User: What chemical problem does this site pose? The target is a NIF system FeS cluster assembly NifU N-terminal domain-containing protein from Gammaproteobacteria, possibly just one domain of it.

Target sequence: MDAGILDYSGEVRHRFETAPRHGRVLAQAHERLAGGAGEPRRGVRVEFEARVRGGRILECRFRAYGCPHVIAAASWVAEHAEGRALDELDWLDPRALAATLEAPAHKLGNLLVVEDAFRACVAGKPAAAG

Starting minibinder, 78 residues: MSLVDALREAGFSEDDIKAAELAIDILLKKNNGKFTRKSVRKELKDVIAEINPDEDEEDVYFKVFNIQNYVMEELESR

The two are predicted to dock like this:
């Protein structure tokens, strides 16, 4: 039974309910990037992990705590990051994403947290191989 | 990192963590340990209702989907 979700777009409901790209990447430490943003006490925390090779993202996954728009946005970003170069960021536009998800204006701040988390991930340094 | 550590780091309450652990125990005993996203949600909903029966239904709905993702990750790793 789907109580209370009727106020969200079909895209948001799908991504919230199935969470494509949730989890961690399986990668050697020197090929793995990670980063996050937000605070759970403020109702949103997002973390991304990426497996990278030759400056390109081969796999991207997320973990998150938040409302359906946060989960859907993080899922969308992780999915659309795959295949892109680490310095290719023009595809990530929180306002355009809000429109795609039909997110109301007061949710833009939450999508900015998703963007911050992704930028922290791709700006990170891979761990040294142990 | 353990499931408990991951959930605590993500900001889930101790009751949420307890619910996730109990649901996993139940799921591992049922159907020879087989599970689906739907069965995970069912067990989480049942356990959360047992732990806190007065919690708002909409809050439980969103909580179940948030916790489900971590439970799925844990079950798939075993």
């Amino acid at each position: 039974m789907d109580a209370g979700i009727l106020d969200y777009s079909g895209e948001v409901r799908h991504r919230f309910e199935t969470a494509p790209r949730h989890g961690r990447v399986l990668a050697q430490a020197h090929e793995r990037l990670a980063g996050g943003a937000g605070e759970p006490r403020r109702g949103v925390r997002v973390e991304f992990e990426a497996r990278v090779r030759g400056g390109r993202i081969l796999e991207c996954r997320f973990r998150a705590y938040g409302c359906p728009h946060v989960i859907a946005a993080a899922s969308w970003v992780a999915e659309h990051a795959e295949g892109r170069a680490l310095d290719e960021l023009d595809w990530l536009d929180p306002r355009a994403l809000a429109a795609t998800l039909e997110a109301p204006a007061h949710k833009l701040g939450n999508l900015l947290v998703v963007e911050d988390a992704f930028r922290a991930c791709v700006a990170g340094k891979p761990a040294a191989a142990g | 990192m353990s499931l408990v550590d991951a959930l605590r780091e993500a900001g889930f309450s101790e009751d949420d963590i307890k619910a996730a652990e109990l649901a996993i125990d139940i799921l591992l005993k049922k159907n020879n340990g087989k599970f689906t996203r739907k069965s995970v949600r069912k067990e989480l909903k049942d356990v959360i209702a047992e732990i806190n029966p007065d919690e708002d239904e909409e809050d439980v709905y969103f909580k179940v989907f948030n916790i489900q993702n971590y439970v799925m990750e844990e079950l798939e790793s075993r």

Reply: The site mixes aromatic rings with charged side chains and exposed backbone, so a binder must cover greasy surface while accommodating polar groups that give up water. The starting binder approaches mainly with helix 4, assisted by helix 3 and the loop after helix 1. All structures and binding effects here are computed by a prediction model, not measured in a laboratory.

User: What happens when the first round makes A10F and D16M in the binder?

Reply: The pair is predicted to boost binding. In helix 1, A10 only grazes the target's P40, R45 and Y65, whereas F10 lies against its strand residues R45, E47, R63 and A64. A ring can cover the hydrocarbon stems of those charged side chains. Position 16, in helix 2, makes no lasting contact either way, so F10 is the likelier cause, though it is not tested alone. This design becomes the template, the leading design on which later changes are made.

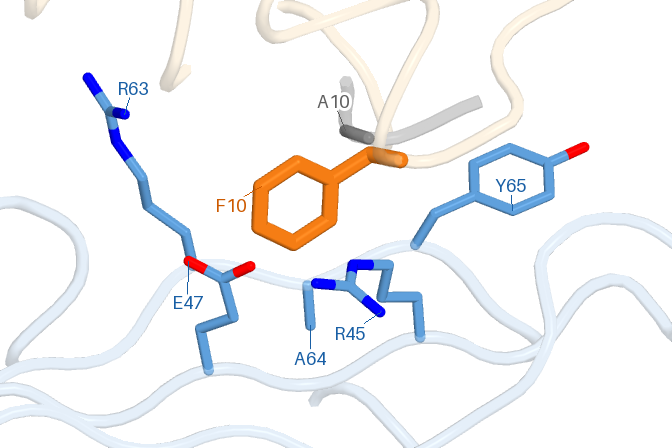
A10F beside the target's R45, E47, R63, A64 and Y65, with the old side chain gray, the new one orange and target residues blue. Dashes in these pictures mark polar contacts in a single prediction; the text goes by what most predictions agree on, which may be fewer bonds.

User: How do F12A and E58Q fare together?

Reply: They are predicted to diminish binding, and the template stays. Loop position 12 still meets the target's Y65, but alanine offers much less surface than a ring. In helix 4, Q58 only skims the target's G4 and I5, much as E58 does. The lost ring is a plausible cause, but the two changes cannot be separated.

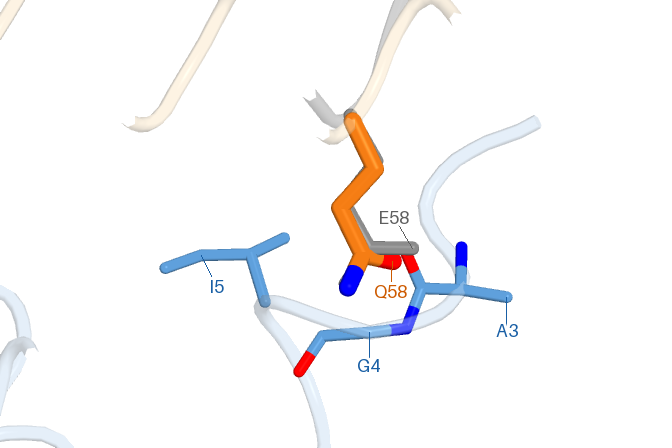
E58Q with the target's A3, G4 and I5.

User: And E58L alone?

Reply: Predicted binding is essentially unchanged, so E58 stays. Leucine settles against the target's A3 and G4, which glutamate merely brushes, and the binder's E73 gains a hydrogen bond to the target's H22. These added contacts bring no evident benefit.

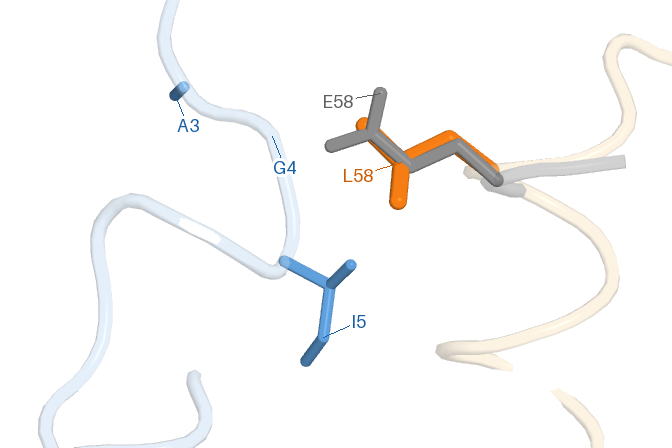
E58L near the target's A3, G4 and I5.

User: What does Y70F do in helix 4?

Reply: It is predicted to boost binding greatly, and it joins the template. Y70 rests against the target's H22 and R63 and hydrogen-bonds to the backbone of A64. F70 gives up that bond but lies against all of these residues. The hydroxyl may cost more to strip of water than its bond repays, or it may keep the ring from seating well.

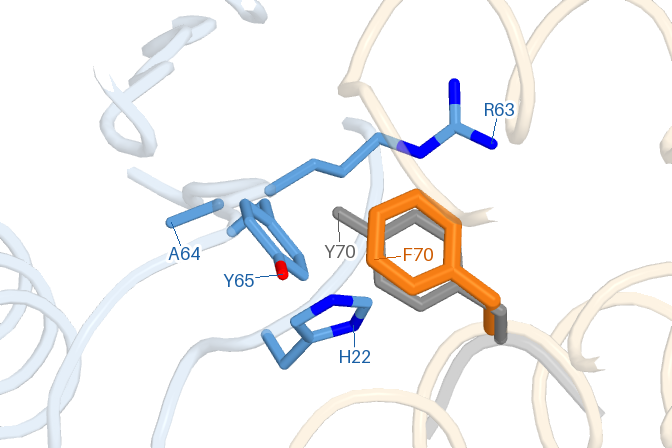
Y70F among the target's H22, R63, A64 and Y65.

User: What about F12Y with F62K?

Reply: The prediction is diminished binding, so neither is kept. Y12 preserves the loop's contact with the target's Y65. In helix 4, F62 touches the target's Y8, F16 and P68, but K62 retains only Y8. Elsewhere, the binder's R37 loses its bond to the backbone of target E17, and F70 leaves target A64. A charge probably suits this hydrophobic patch poorly, although the new hydroxyl at 12 could also contribute.

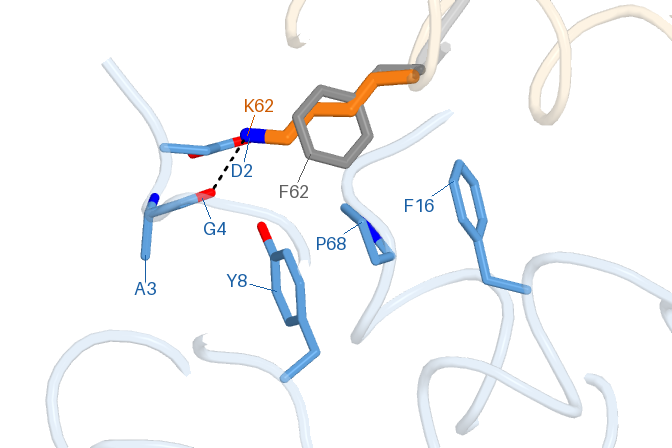
F62K with the target's D2, A3, G4, Y8, F16 and P68.

User: How does E73G, further along helix 4, turn out?

Reply: It leaves predicted binding about level, and the template keeps E73. Glutamate forms a salt bridge with the target's R63, while glycine has no lasting contact. The bridge seems dispensable, perhaps because water competes well for both charges.

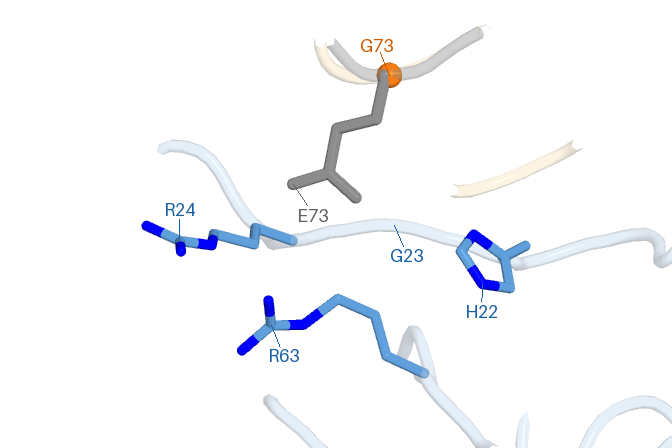
E73G near the target's H22, G23, R24 and R63.

User: Suppose the next round makes F10P and E73P.

Reply: Together they are predicted to diminish binding sharply, and both are dropped. Of the target strand residues under F10, P10 reaches only R45. P73 loses the salt bridge, and the binder's R37 lets go of target T18. Since glycine removes the same bridge harmlessly, likelier causes are the missing ring and distortion of the helices, as proline lacks the backbone NH that a helix uses.

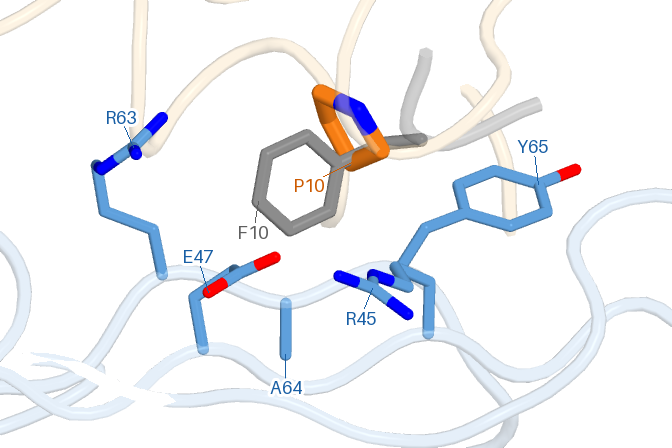
F10P beside the target's R45, E47, R63, A64 and Y65.

User: What comes of R37P, Q68D and F70I?

Reply: This set is also predicted to diminish binding greatly, leaving the template as it is. R37, in helix 3, hydrogen-bonds to the backbone of target E17 and T18, and Q68, in helix 4, to that of E17. Neither replacement keeps a stable contact, and neither has a side chain suited to donating such bonds. I70 only grazes the target's H22 and R63, suggesting that a branched side chain replaces a flat ring poorly. The blame cannot be divided among them.

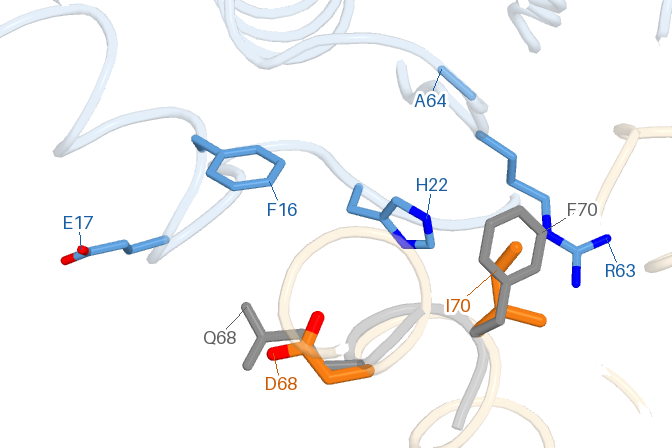
F70I and Q68D with the target's F16, E17, H22, R63 and A64.

User: And A49K, D59E and N66Q?

Reply: They are predicted to boost binding, and all three enter the template. In helix 4, Q66 keeps N66's hydrogen bond to the backbone of target G66, while its longer side chain leans on the target's F16 instead of Y65. The binder's E9 also no longer sits close to the like-charged target E47. Positions 49 in helix 3 and 59 in helix 4 make no persistent contact before or after, though glutamate generally favors a helix more than aspartate does. Q66 offers the most direct explanation, but it is not isolated.

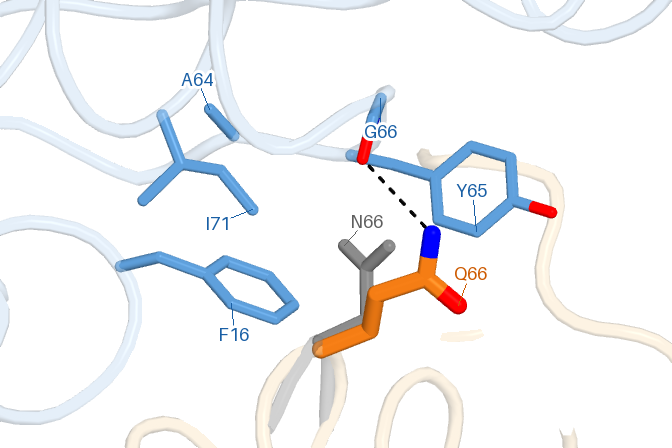
N66Q with the target's F16, A64, Y65, G66 and I71.

User: What follows from F65K and E73I, both in helix 4?

Reply: Diminished binding is predicted, so the template holds. K65 still lies against the target's F16 and E17, as F65 does. I73 trades salt bridges with the target's R24 and R63 for nonpolar contact with H22, G23 and R63. The binder's R37 and Q68 lose their bonds to the backbone of target T18 and E17, respectively. Given that position 73 tolerates glycine, suspicion falls more on K65.

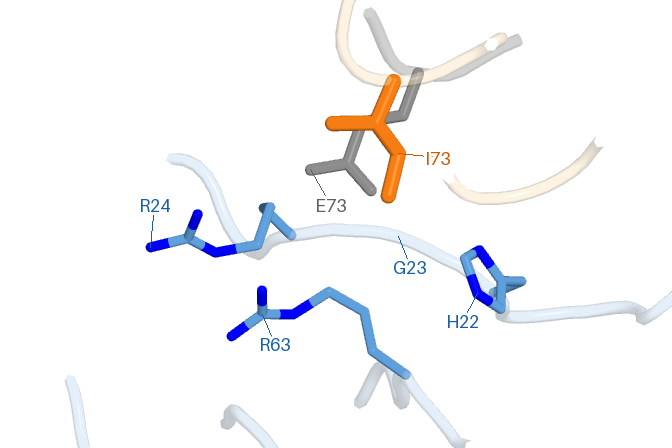
E73I near the target's H22, G23, R24 and R63.

User: What if F65K comes with K30M and F35Y?

Reply: That combination is predicted to diminish binding severely and is set aside. Loop positions 30 and 35 have no sustained contact with the target in either form. K65 keeps its neighbors, but the binder's Y61 loses the target's F16. The contacts do not explain so large a drop; the loop changes might disturb the binder's own fold.

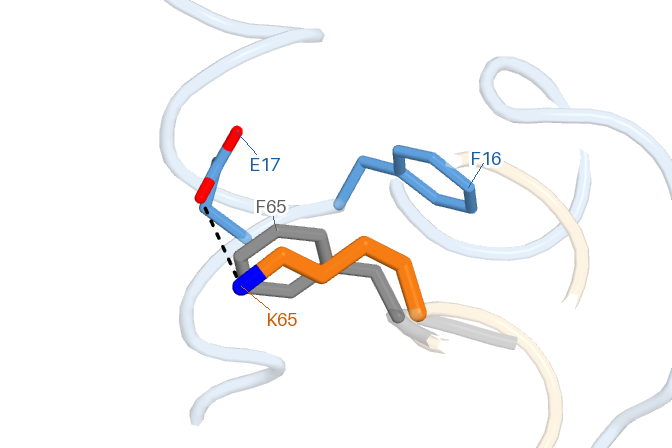
F65K against the target's F16 and E17.

User: What does F65K do by itself?

Reply: On its own it is predicted to diminish binding, so F65 stays. Lysine reaches the same target residues, F16 and E17, yet R37 loses its bond to the target's T18 backbone and Q68 its bond to the E17 backbone. A flexible chain probably covers F16 less well than a ring, and any attraction to E17 does not make up the difference.

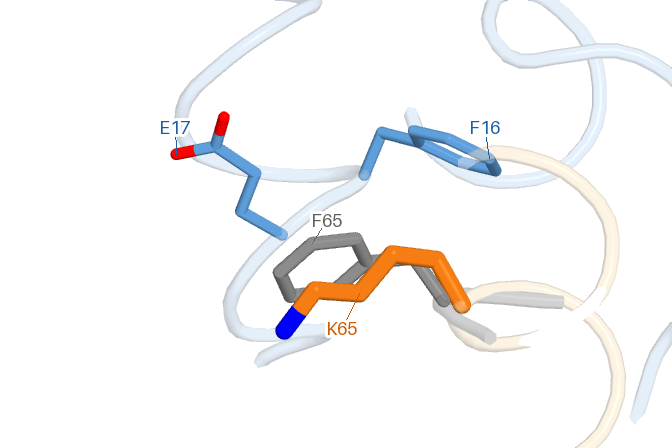
F65K as a single change, with the target's F16 and E17.

User: How about F10L, F62A and N69L?

Reply: A steep loss is the result: they are predicted to diminish binding greatly, and none is kept. L10 retains most of the ring's partners but misses the target's Y65. A62 just brushes target F16, giving up G4, Y8 and P68. In helix 4, L69 adds the target's A19 to the existing H22 contact. The binder's Q66 also leaves F16, and F70 leaves A64. Emptying the hydrophobic patch at 62 looks most damaging, though all three changes could matter.

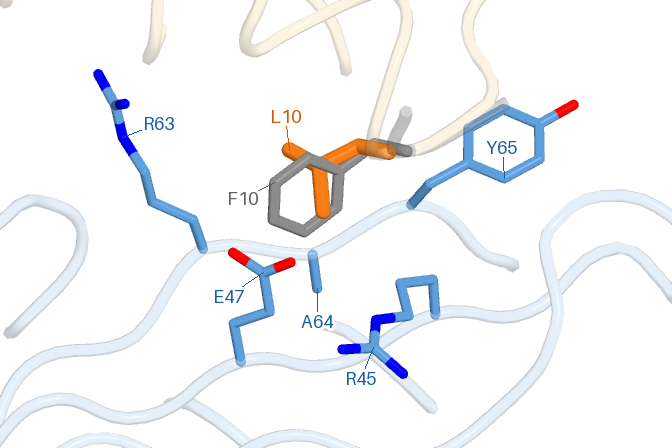
F10L beside the target's R45, E47, R63, A64 and Y65.

User: Does R41Y in helix 3 make a difference?

Reply: It has no appreciable predicted effect on binding and is not adopted. Neither side chain engages the target consistently. The binder's Q68 loses its bond to the backbone of target E17, which suggests that this bond alone is not crucial.

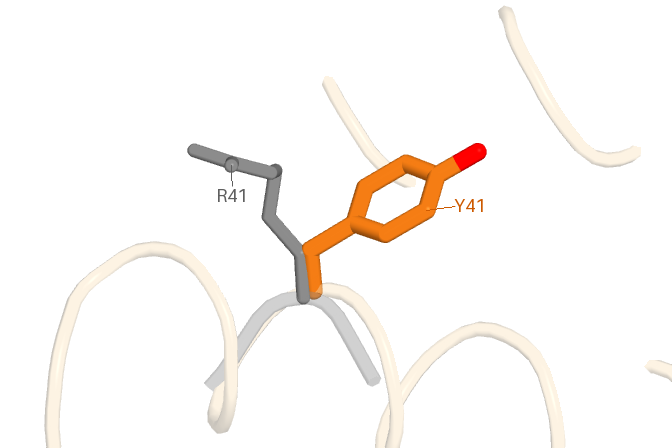
R41Y, with no target residue close enough to be drawn.

User: And E9L in helix 1?

Reply: Predicted binding holds about steady, so E9 remains. Glutamate only skims the target's P40, while leucine rests against R45. Despite being next to the binder's F10, this position seems to gain little from extra hydrophobic surface.

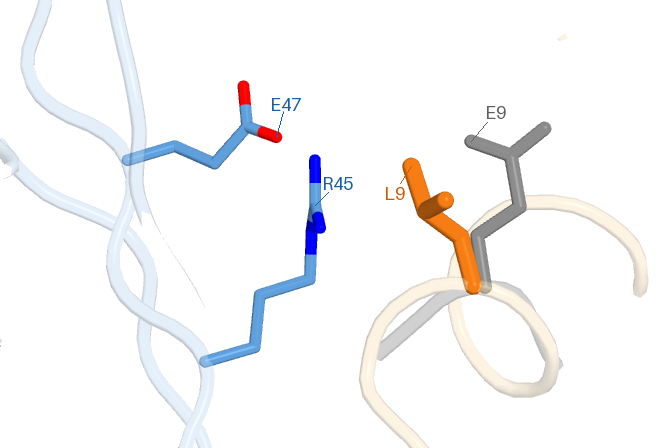
E9L near the target's R45 and E47.

User: What happens with F65K and E74D?

Reply: The two are predicted to diminish binding, and the template is retained. Position 74, in helix 4, has no lasting contact as either acid. K65 stays beside the target's F16 and E17, while the binder's R37 and Q68 lose the same backbone bonds as with F65K alone. The lysine is probably enough to account for the result.

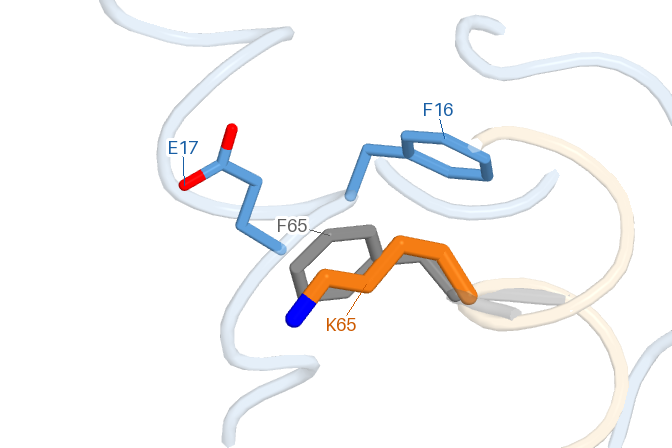
F65K, from the round with E74D, beside the target's F16 and E17.

User: What about N31G?

Reply: Binding is predicted to stay much the same, and the change is not carried forward. Neither asparagine nor glycine at this loop position holds any contact with the target, and loops often accommodate glycine easily.

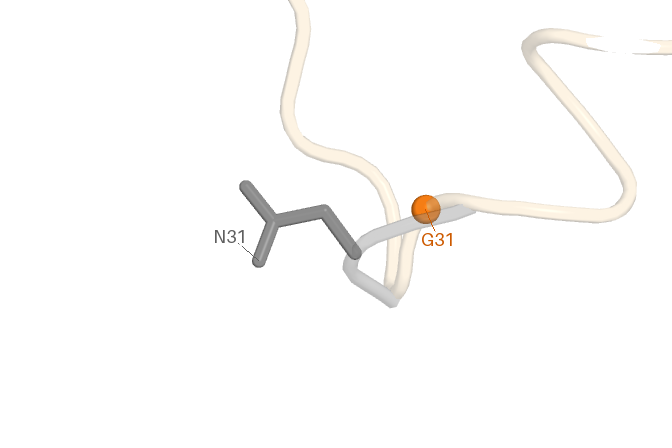
N31G, with no target residue near enough to be drawn.

User: Which design comes out best overall?

Reply: The template carrying A10F, D16M, A49K, D59E, N66Q and Y70F. Together these are predicted to boost binding greatly over the start, and the modelled interface is a confident one.

Final sequence: MSLVDALREFGFSEDMIKAAELAIDILLKKNNGKFTRKSVRKELKDVIKEINPDEDEEEVYFKVFQIQNFVMEELESR

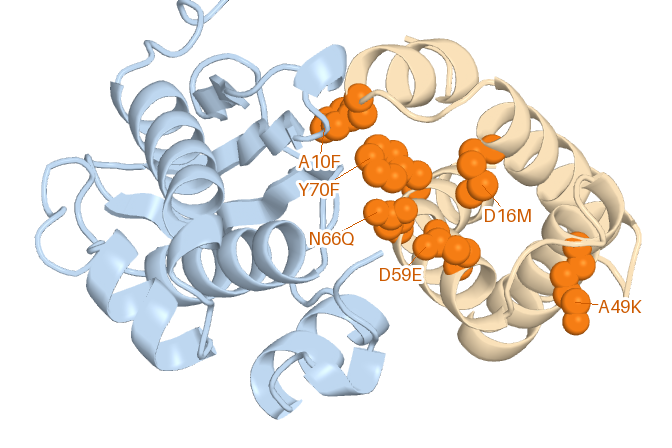
The final complex, with the target pale blue, the binder pale orange and side chains that differ from the start as orange spheres.

User: So what does this target want from a binder?

Reply: The predictions favor aromatic rings across the site. The clearest cases, each tested alone, are phenylalanine over tyrosine at binder position 70, against the target's H22, R63 and A64, and phenylalanine over lysine at 65, against its F16 and E17. Combined changes also support F10 on the target's strands, F62 on its Y8, F16 and P68, and, more tentatively, F12 on its Y65. The binder's Y61 adds cover over target I5, F16 and E17.

Around the rings, the favored design places hydrogen-bond donors against target backbone: R37 at E17 and T18, and Q66 at G66. Q68 also bonds to target E17, though that bond seems expendable, as does the binder's E73 salt bridge. Leucine at binder position 9 or 58 adds contact without predicted gain.

The predictions argue against a hydroxyl at 70, lysine at 62 or 65, smaller side chains in place of the interface rings, and proline in the contacting helices.